User: How can a small binder grip a surface where greasy side chains lie among polar and charged ones, which are costly to strip of water? The target is adenosylmethionine decarboxylase from Chloroflexota, and the binder is an 85-residue minibinder.

Target: MLHVMLDLYGCNAELLADEALLRQVLNEYPTRIGMVKVSPVELRDIKTSNPLDDGFSGFVIIATSHISLHAWPPYGMVNIDIFSCEDFDAQETIIYAQTMFQTDDVEIHAVERALRSPRMSTKLAMQR

Starting binder: MTKDEELALLAIELRFERTGKGEVSEAQKEEVLEIVRELLSIDFEEGWSLFFRAAKKAKDIDEYIKLLEEKLEELKAEERRRRGQ

Modelled complex:
Amino acid sequence: MLHVMLDLYGCNAELLADEALLRQVLNEYPTRIGMVKVSPVELRDIKTSNPLDDGFSGFVIIATSHISLHAWPPYGMVNIDIFSCEDFDAQETIIYAQTMFQTDDVEIHAVERALRSPRMSTKLAMQR
Amino acid sequence: MTKDEELALLAIELRFERTGKGEVSEAQKEEVLEIVRELLSIDFEEGWSLFFRAAKKAKDIDEYIKLLEEKLEELKAEERRRRGQ
């Protein structure tokens, strides 16, 4: 299973504060990585006692996987998690995020995990 | 139109129309696409990197196109050195 984690810096703060845009991102991301939504998008406007910590948190469920984001308009930062049972093009996910949030500054972490999953056992048996 | 070309158009619309409060003509959009096609054909990953870096620096679409042309020439020069040694 592939887990891609993106931390975007220097993002356009107006776009990060745009609830309609953030909802659009969560609605479109599944299709762009070749996945199908299984739930409506969930997105929450988070208000705290410190306005510099205001932001948005949201996710969408895709089969047994998910896509999540946390937007921090005062810091120009967004954190994106993409976890999927199916292969997807990590480079395409990065380009889409850079487009929607208008930045050239991306911290990327990619991990293959759940390598012992029973879902992988048939593939390994055929390779041997 | 390819998915990469659609993303390039979306990026300049978000950067220069939605947040920049300007307008980008159809001729300017086509000019950007021509440069992007060349950038991505030479080096897909570096081409996108240059695309977003130039967008962040430019104050308007005319400056952006100029910066993209400069980056394309730099990338072409770098490719020539790799091939010719």
């Amino acid at each position: 299973m592939l887990h891609v984690m993106l931390d975007l810096y220097g993002c356009n703060a107006e776009l990060l504060a745009d609830e309609a845009l953030l909802r659009q991102v969560l609605n479109e991301y599944p299709t762009r990585i070749g996945m199908v939504k299984v739930s409506p998008v969930e997105l929450r406007d988070i208000k705290t006692s410190n306005p510099l910590d205001d932001g948005f948190s949201g996710f969408v469920i895709i089969a047994t996987s998910h896509i999540s984001l946390h937007a921090w308009p005062p810091y120009g930062m967004v954190n994106i998690d993409i976890f999927s049972c199916e292969d997807f093009d990590a480079q395409e996910t990065i380009i889409y995020a850079q487009t929607m949030f208008q930045t050239d500054d991306v911290e990327i972490h990619a991990v293959e995990r759940a390598l012992r999953s029973p879902r992988m056992s048939t593939k390994l048996a055929m390779q041997r | 139109m390819t998915k990469d070309e659609e993303l390039a158009l979306l990026a300049i619309e978000l950067r220069f129309e939605r947040t920049g409060k300007g307008e980008v003509s159809e001729a300017q959009k086509e000019e950007v696409l021509e440069i992007v096609r060349e950038l991505l054909s030479i080096d897909f990953e570096e081409g996108w990197s240059l695309f977003f870096r130039a967008a962040k620096k430019a104050k308007d679409i005319d400056e952006y196109i100029k910066l993209l042309e400069e980056k394309l020439e730099e990338l072409k020069a770098e490719e020539r050195r790799r091939r010719g040694q």

Expert: It has to cover the nonpolar groups while leaving the polar ones water or a partner. All structures and outcomes here are computed predictions, with no experimental confirmation.

In the starting design, binder helix 1 lays Leu7, Leu10, Ala11 and Leu14 along target Tyr96, Thr99, Met100 and Gln102. From binder helix 3, Phe44, Trp48 and Phe52 meet target Ile95, while Arg53 and Lys56 reach the target loop at Asp104. Each mutant is made from, and compared with, the baseline, meaning the best binder so far.

User: What's the likely effect of p.Leu14Val/p.Phe52Ala?

Expert: Likely a loss in binding. Binder Phe52 spans target Ile95, Gln98, Thr99 and Asp104, whereas alanine reaches only Thr103. Binder residue 14 trades target Met100 and Gln102 for Leu15 and Leu21. Thinner coverage of the target helix may be the cost, though neither mutation is isolated.

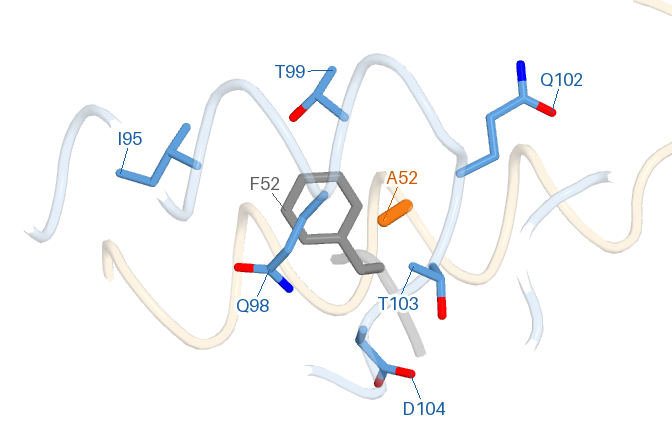
Binder p.Phe52Ala near target Ile95, Thr99 and Thr103, with the old side chain gray, the new one orange and target residues blue. The close-ups each come from a single predicted structure, whose polar contacts are dashed; some don't hold up in repeat predictions, and the text doesn't count them.

User: Does p.Leu10Trp/p.Ala11Ser/p.Phe44Asn/p.Arg53Asn give the target a stronger partner?

Expert: No, a far weaker one is predicted, with no reliable placement on the target. Tryptophan may crowd the spot where binder Leu10 meets target Thr99 and Met100, and asparagine seems a poor substitute for binder Phe44 against target Ile95.

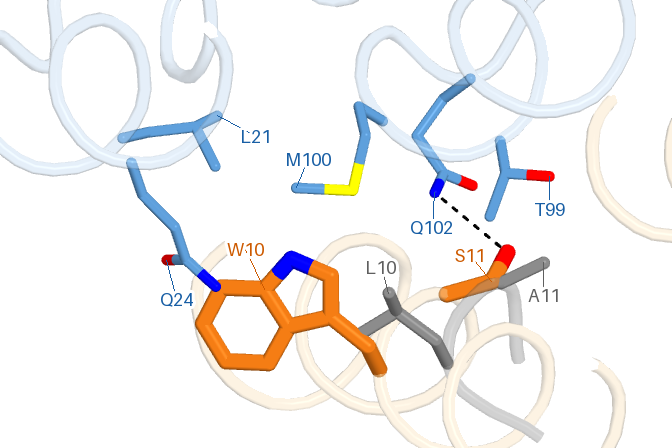
Binder p.Leu10Trp/p.Ala11Ser beside target Thr99, Met100 and Gln102.

User: Describe how p.Ala11Tyr/p.Arg15Thr/p.Thr19Lys/p.Phe52Ser binds compared with the baseline.

Expert: It is predicted to bind much more weakly, and its contacts are uncertain. Binder Ala11 sits against target Thr99 with a backbone hydrogen bond to Gln102, so tyrosine may not fit. The binder also gives up the Phe52 ring and Thr19, which rests on target Asn12 and Leu15.

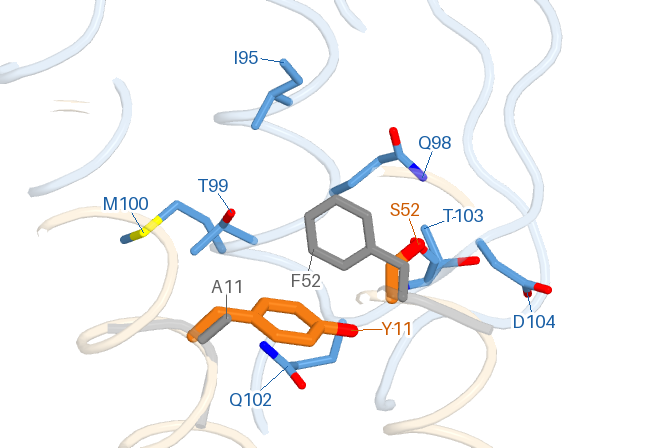
Binder p.Ala11Tyr/p.Phe52Ser laid onto the baseline pose, near target Ile95, Thr99 and Gln102.

User: Would you keep p.Ala11Thr/p.Glu45Tyr or drop it?

Expert: Drop it; predicted binding suffers. Binder Thr11 hydrogen-bonds to target Gln102, and binder Tyr45 leans on target Gln91, which the glutamate only grazes. However, binder Leu10 loses target Thr99 and Met100, so the branched threonine may be nudging helix 1 away.

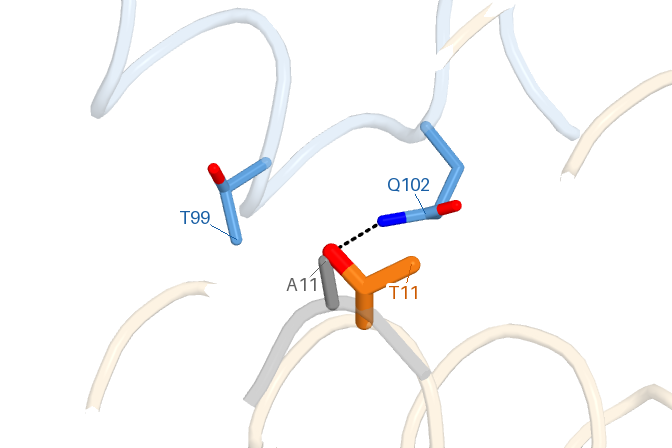
Binder p.Ala11Thr with target Thr99 and Gln102.

User: What's the likely effect of p.Leu10Glu/p.Phe44Tyr/p.Glu45Asp?

Expert: Likely a loss. Binder Glu10 gains a salt bridge to target Arg32 and a hydrogen bond to Gln24, but leaves Thr99 and approaches Glu28, where like charges may repel. Binder Tyr44 keeps the phenylalanine's contacts, and binder Asp45 hydrogen-bonds to target Gln91. New polar bonds need not bring a net gain.

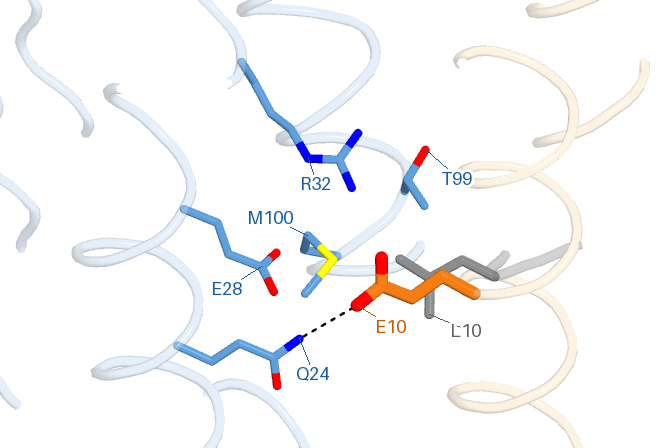
Binder p.Leu10Glu among target Gln24, Glu28, Arg32 and Met100.

User: Is p.Leu10His/p.Leu14Gln/p.Glu45Leu/p.Phe52His a stronger partner than the baseline?

Expert: No, a much weaker one in the prediction, with no settled pose. Binder Leu10, Leu14 and Phe52 together cover target Ile95, Thr99 and Met100. Making all three more polar probably raises the cost of excluding water there.

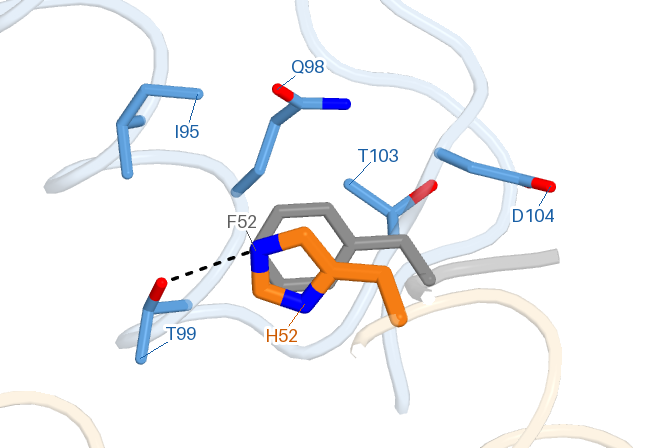
Binder p.Phe52His near target Ile95, Gln98 and Thr99.

User: How does p.Leu7Gly/p.Phe52Gln/p.Arg53Glu bind by comparison?

Expert: Far more weakly, as modelled, and its position is unresolved. Glycine removes the side chain lying on target Tyr96 and Thr99 and may loosen helix 1. Binder Gln52 replaces a ring with an amide, and binder Glu53 would bring negative charge toward target Asp104.

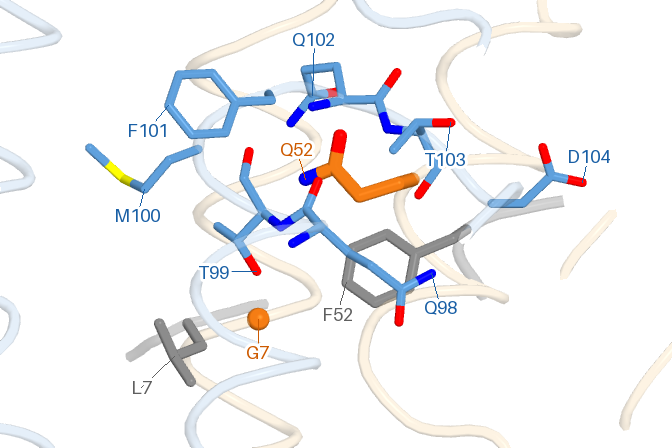
Binder p.Leu7Gly/p.Phe52Gln overlaid on the baseline pose, with target Gln98, Thr99 and Asp104.

User: Keep or drop p.Leu7Lys/p.Phe44Met?

Expert: Drop it; computed binding suffers badly. Binder Lys7 forms a salt bridge with target Glu92 and touches Ile95, but abandons Tyr96 and Thr99. Binder Met44 loses target Ile95 and only brushes Gln91. The charge pair apparently cannot repay the lost packing.

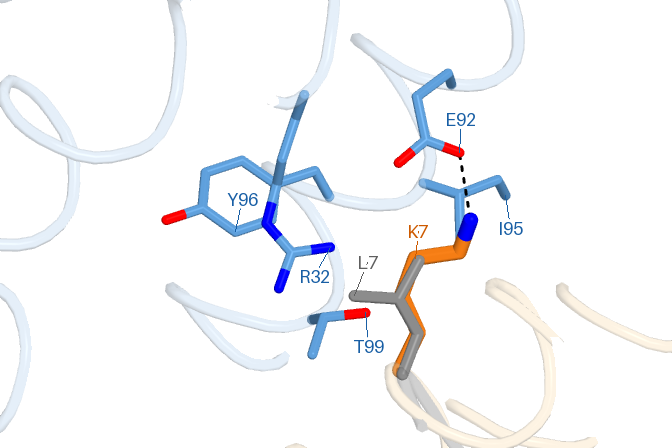
Binder p.Leu7Lys beside target Glu92, Ile95 and Tyr96.

User: What is p.Phe16Lys/p.Gln28Ala/p.Phe52Ala likely to do?

Expert: It likely causes a large loss, leaving no trustworthy pose. Of these binder residues, only Phe52 has steady target contacts. Phe16 in helix 1 and Gln28 in helix 2 might affect the binder's own fold, but the contacts cannot settle that.

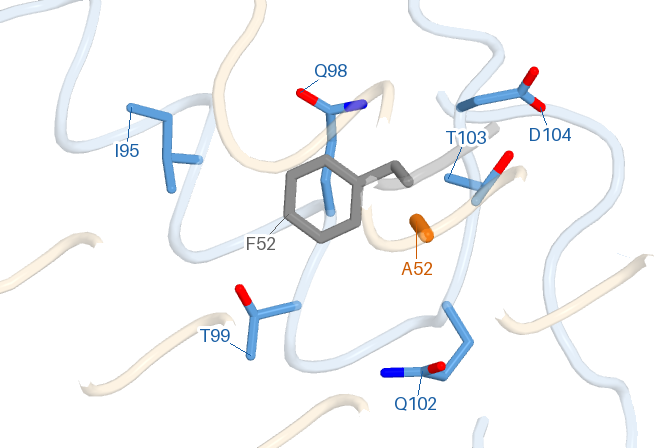
Binder p.Phe52Ala placed on the baseline pose, near target Ile95, Thr99 and Asp104.

User: Does p.Leu10Phe/p.Phe52Asn/p.Arg53Asn/p.Lys56Tyr make a stronger partner?

Expert: No, a far weaker one is expected, and it cannot be placed with confidence. Binder Phe52, Arg53 and Lys56 all meet target Asp104, the lysine through a salt bridge. Removing both positive charges plausibly hurts, as might the added bulk at binder position 10.

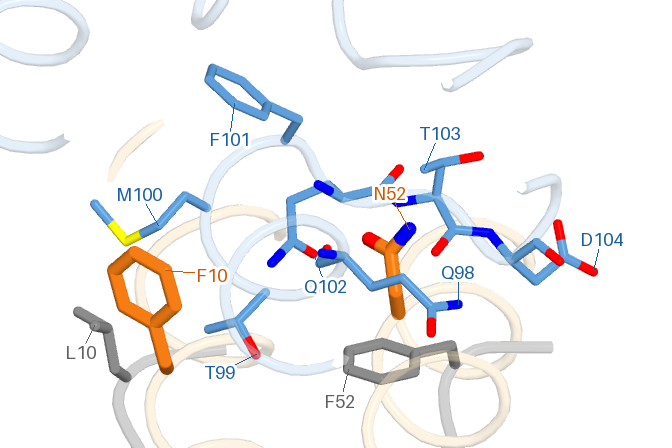
Binder p.Leu10Phe/p.Phe52Asn laid onto the baseline pose, with target Thr99, Met100 and Asp104.

User: Describe how p.Leu14Val/p.Ser49Lys compares.

Expert: It is predicted to bind more tightly and becomes the baseline. Binder Val14 keeps target Met100 and Gln102 and adds Leu15. Binder Lys49 just reaches target Asp104, where serine has no steady contact. Nearby, binder Leu10 gains target Tyr96, though binder Leu7 loses target Thr99. Better seating, charge attraction or both could be responsible.

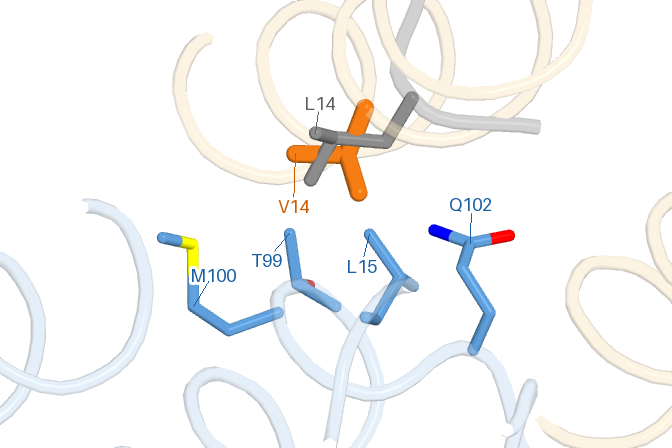
Binder p.Leu14Val among target Leu15, Met100 and Gln102.

User: Would you keep p.Arg15Phe/p.Phe52Ala?

Expert: Drop it; predicted binding falls sharply. Binder Phe15 adds target Thr99 to the arginine's contact with Gln102. But binder Ala52 touches only target Gln102, binder Leu7 loses target Ile95, and binder Leu10 loses target Tyr96 and Thr99, suggesting a poorer grip on that helix.

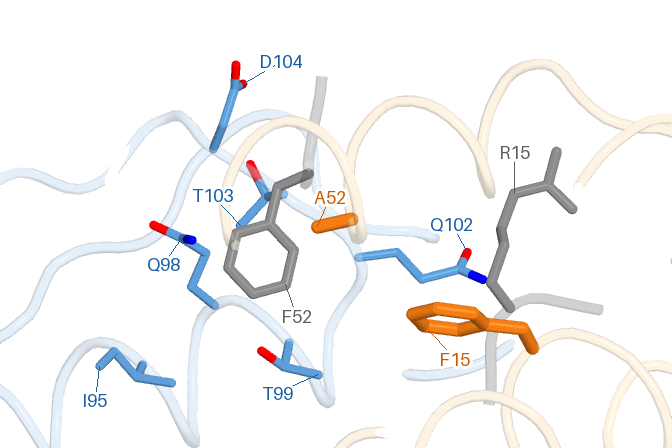
Binder p.Arg15Phe/p.Phe52Ala near target Ile95, Thr99 and Gln102.

User: What's the likely effect of p.Leu10Met/p.Ala11Ile/p.Arg15Met/p.Lys56Arg?

Expert: Likely a large loss, with no dependable arrangement to inspect. Isoleucine may be too bulky where binder Ala11 meets target Thr99. Arginine preserves the charge of binder Lys56, but perhaps not its hydrogen bond to the backbone of target Gly10.

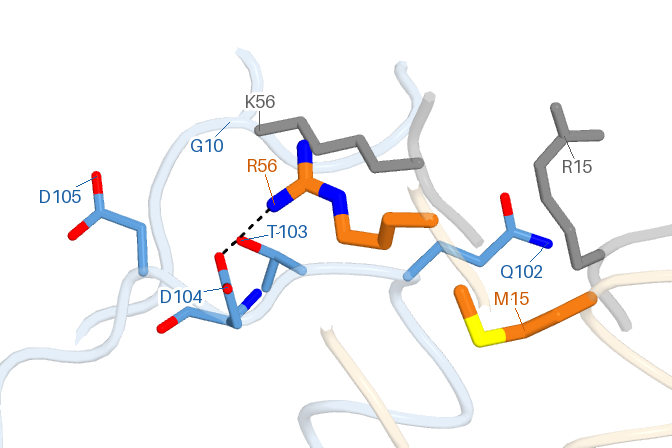
Binder p.Arg15Met/p.Lys56Arg with target Gly10, Gln102 and Asp104.

User: Does the target get a stronger partner from p.Leu7Met/p.Arg18Ile/p.Lys56Leu?

Expert: No, a much weaker one is predicted, without a clear pose. Binder Arg18 and Lys56 form salt bridges with target Asp18 and Asp104 respectively, which nonpolar replacements cannot do. Methionine may also disturb how binder residue 7 fits against target Ile95 and Tyr96.

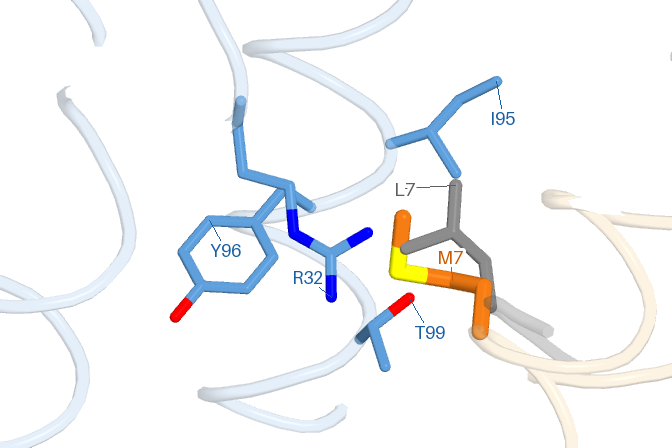
Binder p.Leu7Met near target Arg32, Ile95 and Tyr96.

User: How does p.Ala55Glu/p.Lys56Leu bind relative to the baseline?

Expert: Far more weakly in the prediction, and the new contacts are unknown. Losing binder Lys56 removes its links to target Gly10 and Asp104. Binder Ala55, which skims target Gln102, becomes acidic as well, so helix 3 probably matches this loop's charge poorly.

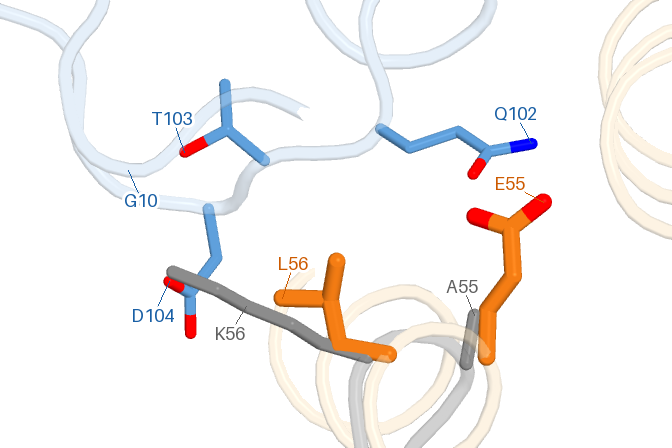
Binder p.Ala55Glu/p.Lys56Leu beside target Gly10, Gln102 and Asp104.

User: Keep or drop p.Ala11Gly/p.Arg15Phe/p.Phe16Val?

Expert: Drop it; expected binding suffers greatly, and no convincing pose emerges. Binder Ala11 and Arg15 rest on target Thr99 and Gln102 respectively, while binder Phe16 has no steady contact. Glycine and valine might destabilize helix 1, but the contacts offer no clear explanation.

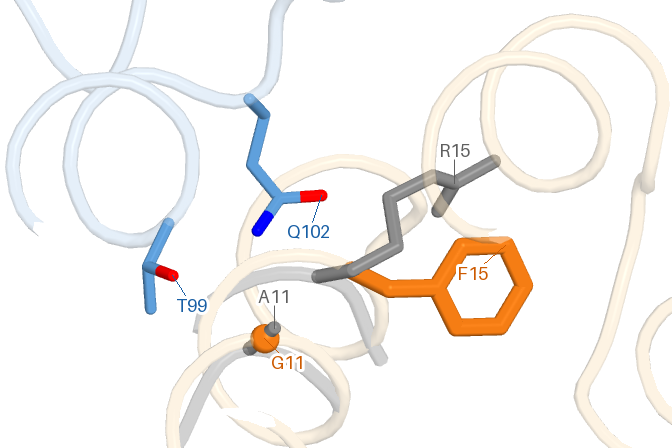
Binder p.Ala11Gly/p.Arg15Phe overlaid on the baseline pose, with target Thr99 and Gln102.

User: What's the likely effect of p.Ala11Gly/p.Arg15Phe/p.Phe44Tyr?

Expert: Likely a gain, and all three mutations join the baseline. Binder Gly11 only grazes target Thr99, perhaps making room for binder Phe15, which covers both that threonine and target Gln102. Binder Tyr44 meets target Gln91 and Ile95, where the baseline's phenylalanine meets only Gln91. The previous mutant shares the first two mutations, so the difference lies in retaining Phe16, introducing Tyr44, or both.

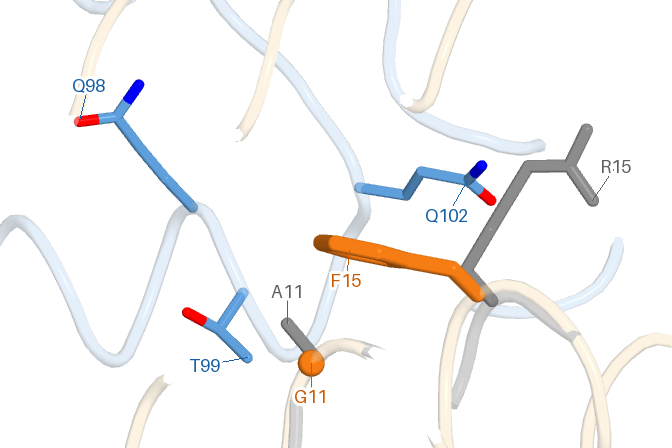
Binder p.Ala11Gly/p.Arg15Phe near target Gln98, Thr99 and Gln102.

User: Is p.Phe16Val/p.Glu17Arg/p.Glu23Pro/p.Phe52Ala a stronger partner than that baseline?

Expert: Yes, a stronger one is predicted, so it is carried forward. Binder Arg17 forms a salt bridge with target Asp18 and lies against Leu21, where glutamate has no steady contact. Binder position 16 and loop position 23 lack steady contacts before and after.

The pose shifts: binder Ala52 retains only target Gln98 and Thr103, binder Lys3 and Leu7 gain target Arg32, and binder Leu10 leaves target Tyr96 and Thr99. Similar Arg32 contacts appear in losing Ala52 mutants, which makes Arg17 an attractive explanation, although no mutant isolates it.

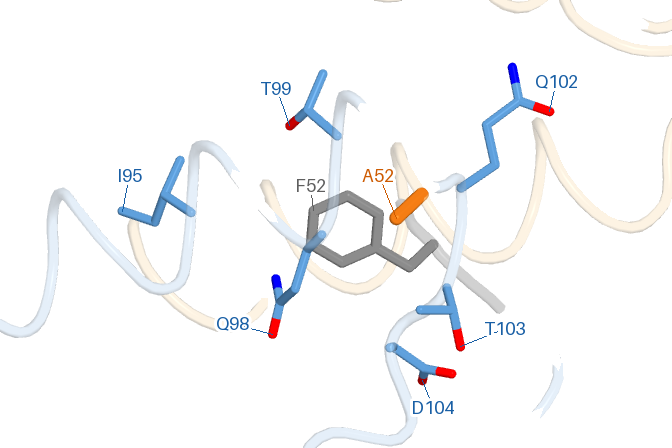
Binder p.Phe52Ala with target Ile95, Gln98 and Thr103.

User: Which design is best overall?

Expert: This latest baseline, predicted to bind far better than the start, with a confidently modelled interface. It carries p.Ala11Gly/p.Leu14Val/p.Arg15Phe/p.Phe16Val/p.Glu17Arg/p.Glu23Pro/p.Phe44Tyr/p.Ser49Lys/p.Phe52Ala.

Final binder: MTKDEELALLGIEVFVRRTGKGPVSEAQKEEVLEIVRELLSIDYEEGWKLFARAAKKAKDIDEYIKLLEEKLEELKAEERRRRGQ

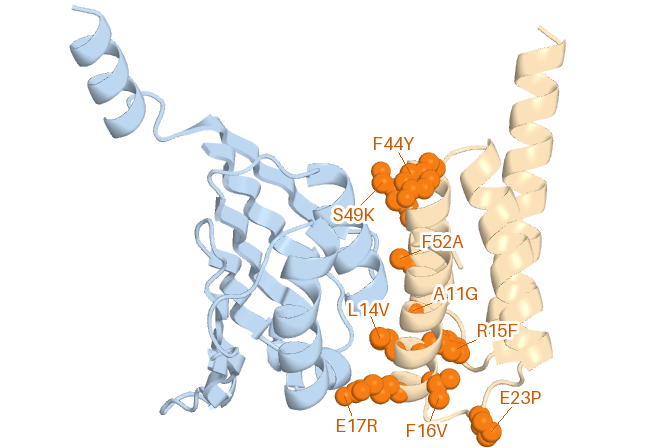
The whole final complex, with the target pale blue, the binder pale orange and side chains that differ from the start as orange spheres.

User: What does this target want from a binder?

Expert: The predictions favor a nonpolar center with matched charges around it, though mutations come in groups, so individual preferences are inferences. At the center, binder Leu7 covers target Ile95, Tyr96 and Thr99, binder Val14 meets target Leu15 and Met100, and the binder's aromatic Tyr44, Trp48 and Phe51 cover target Ile95 and Thr99 between them.

Around that, they favor positive side chains: binder Lys3 for target Glu92, Arg17 for target Asp18, and Lys49 and Arg53 by target Asp104, with binder Lys56 bonding to the backbone of target Gly10.

They disfavor mutants that enlarge binder position 11, replace Leu7 or Leu10, or give up Arg53 or Lys56. Binder position 52 depends on context: every mutant lacking its ring fares worse except the final combination, so the predictions support alanine there only with the accompanying mutations.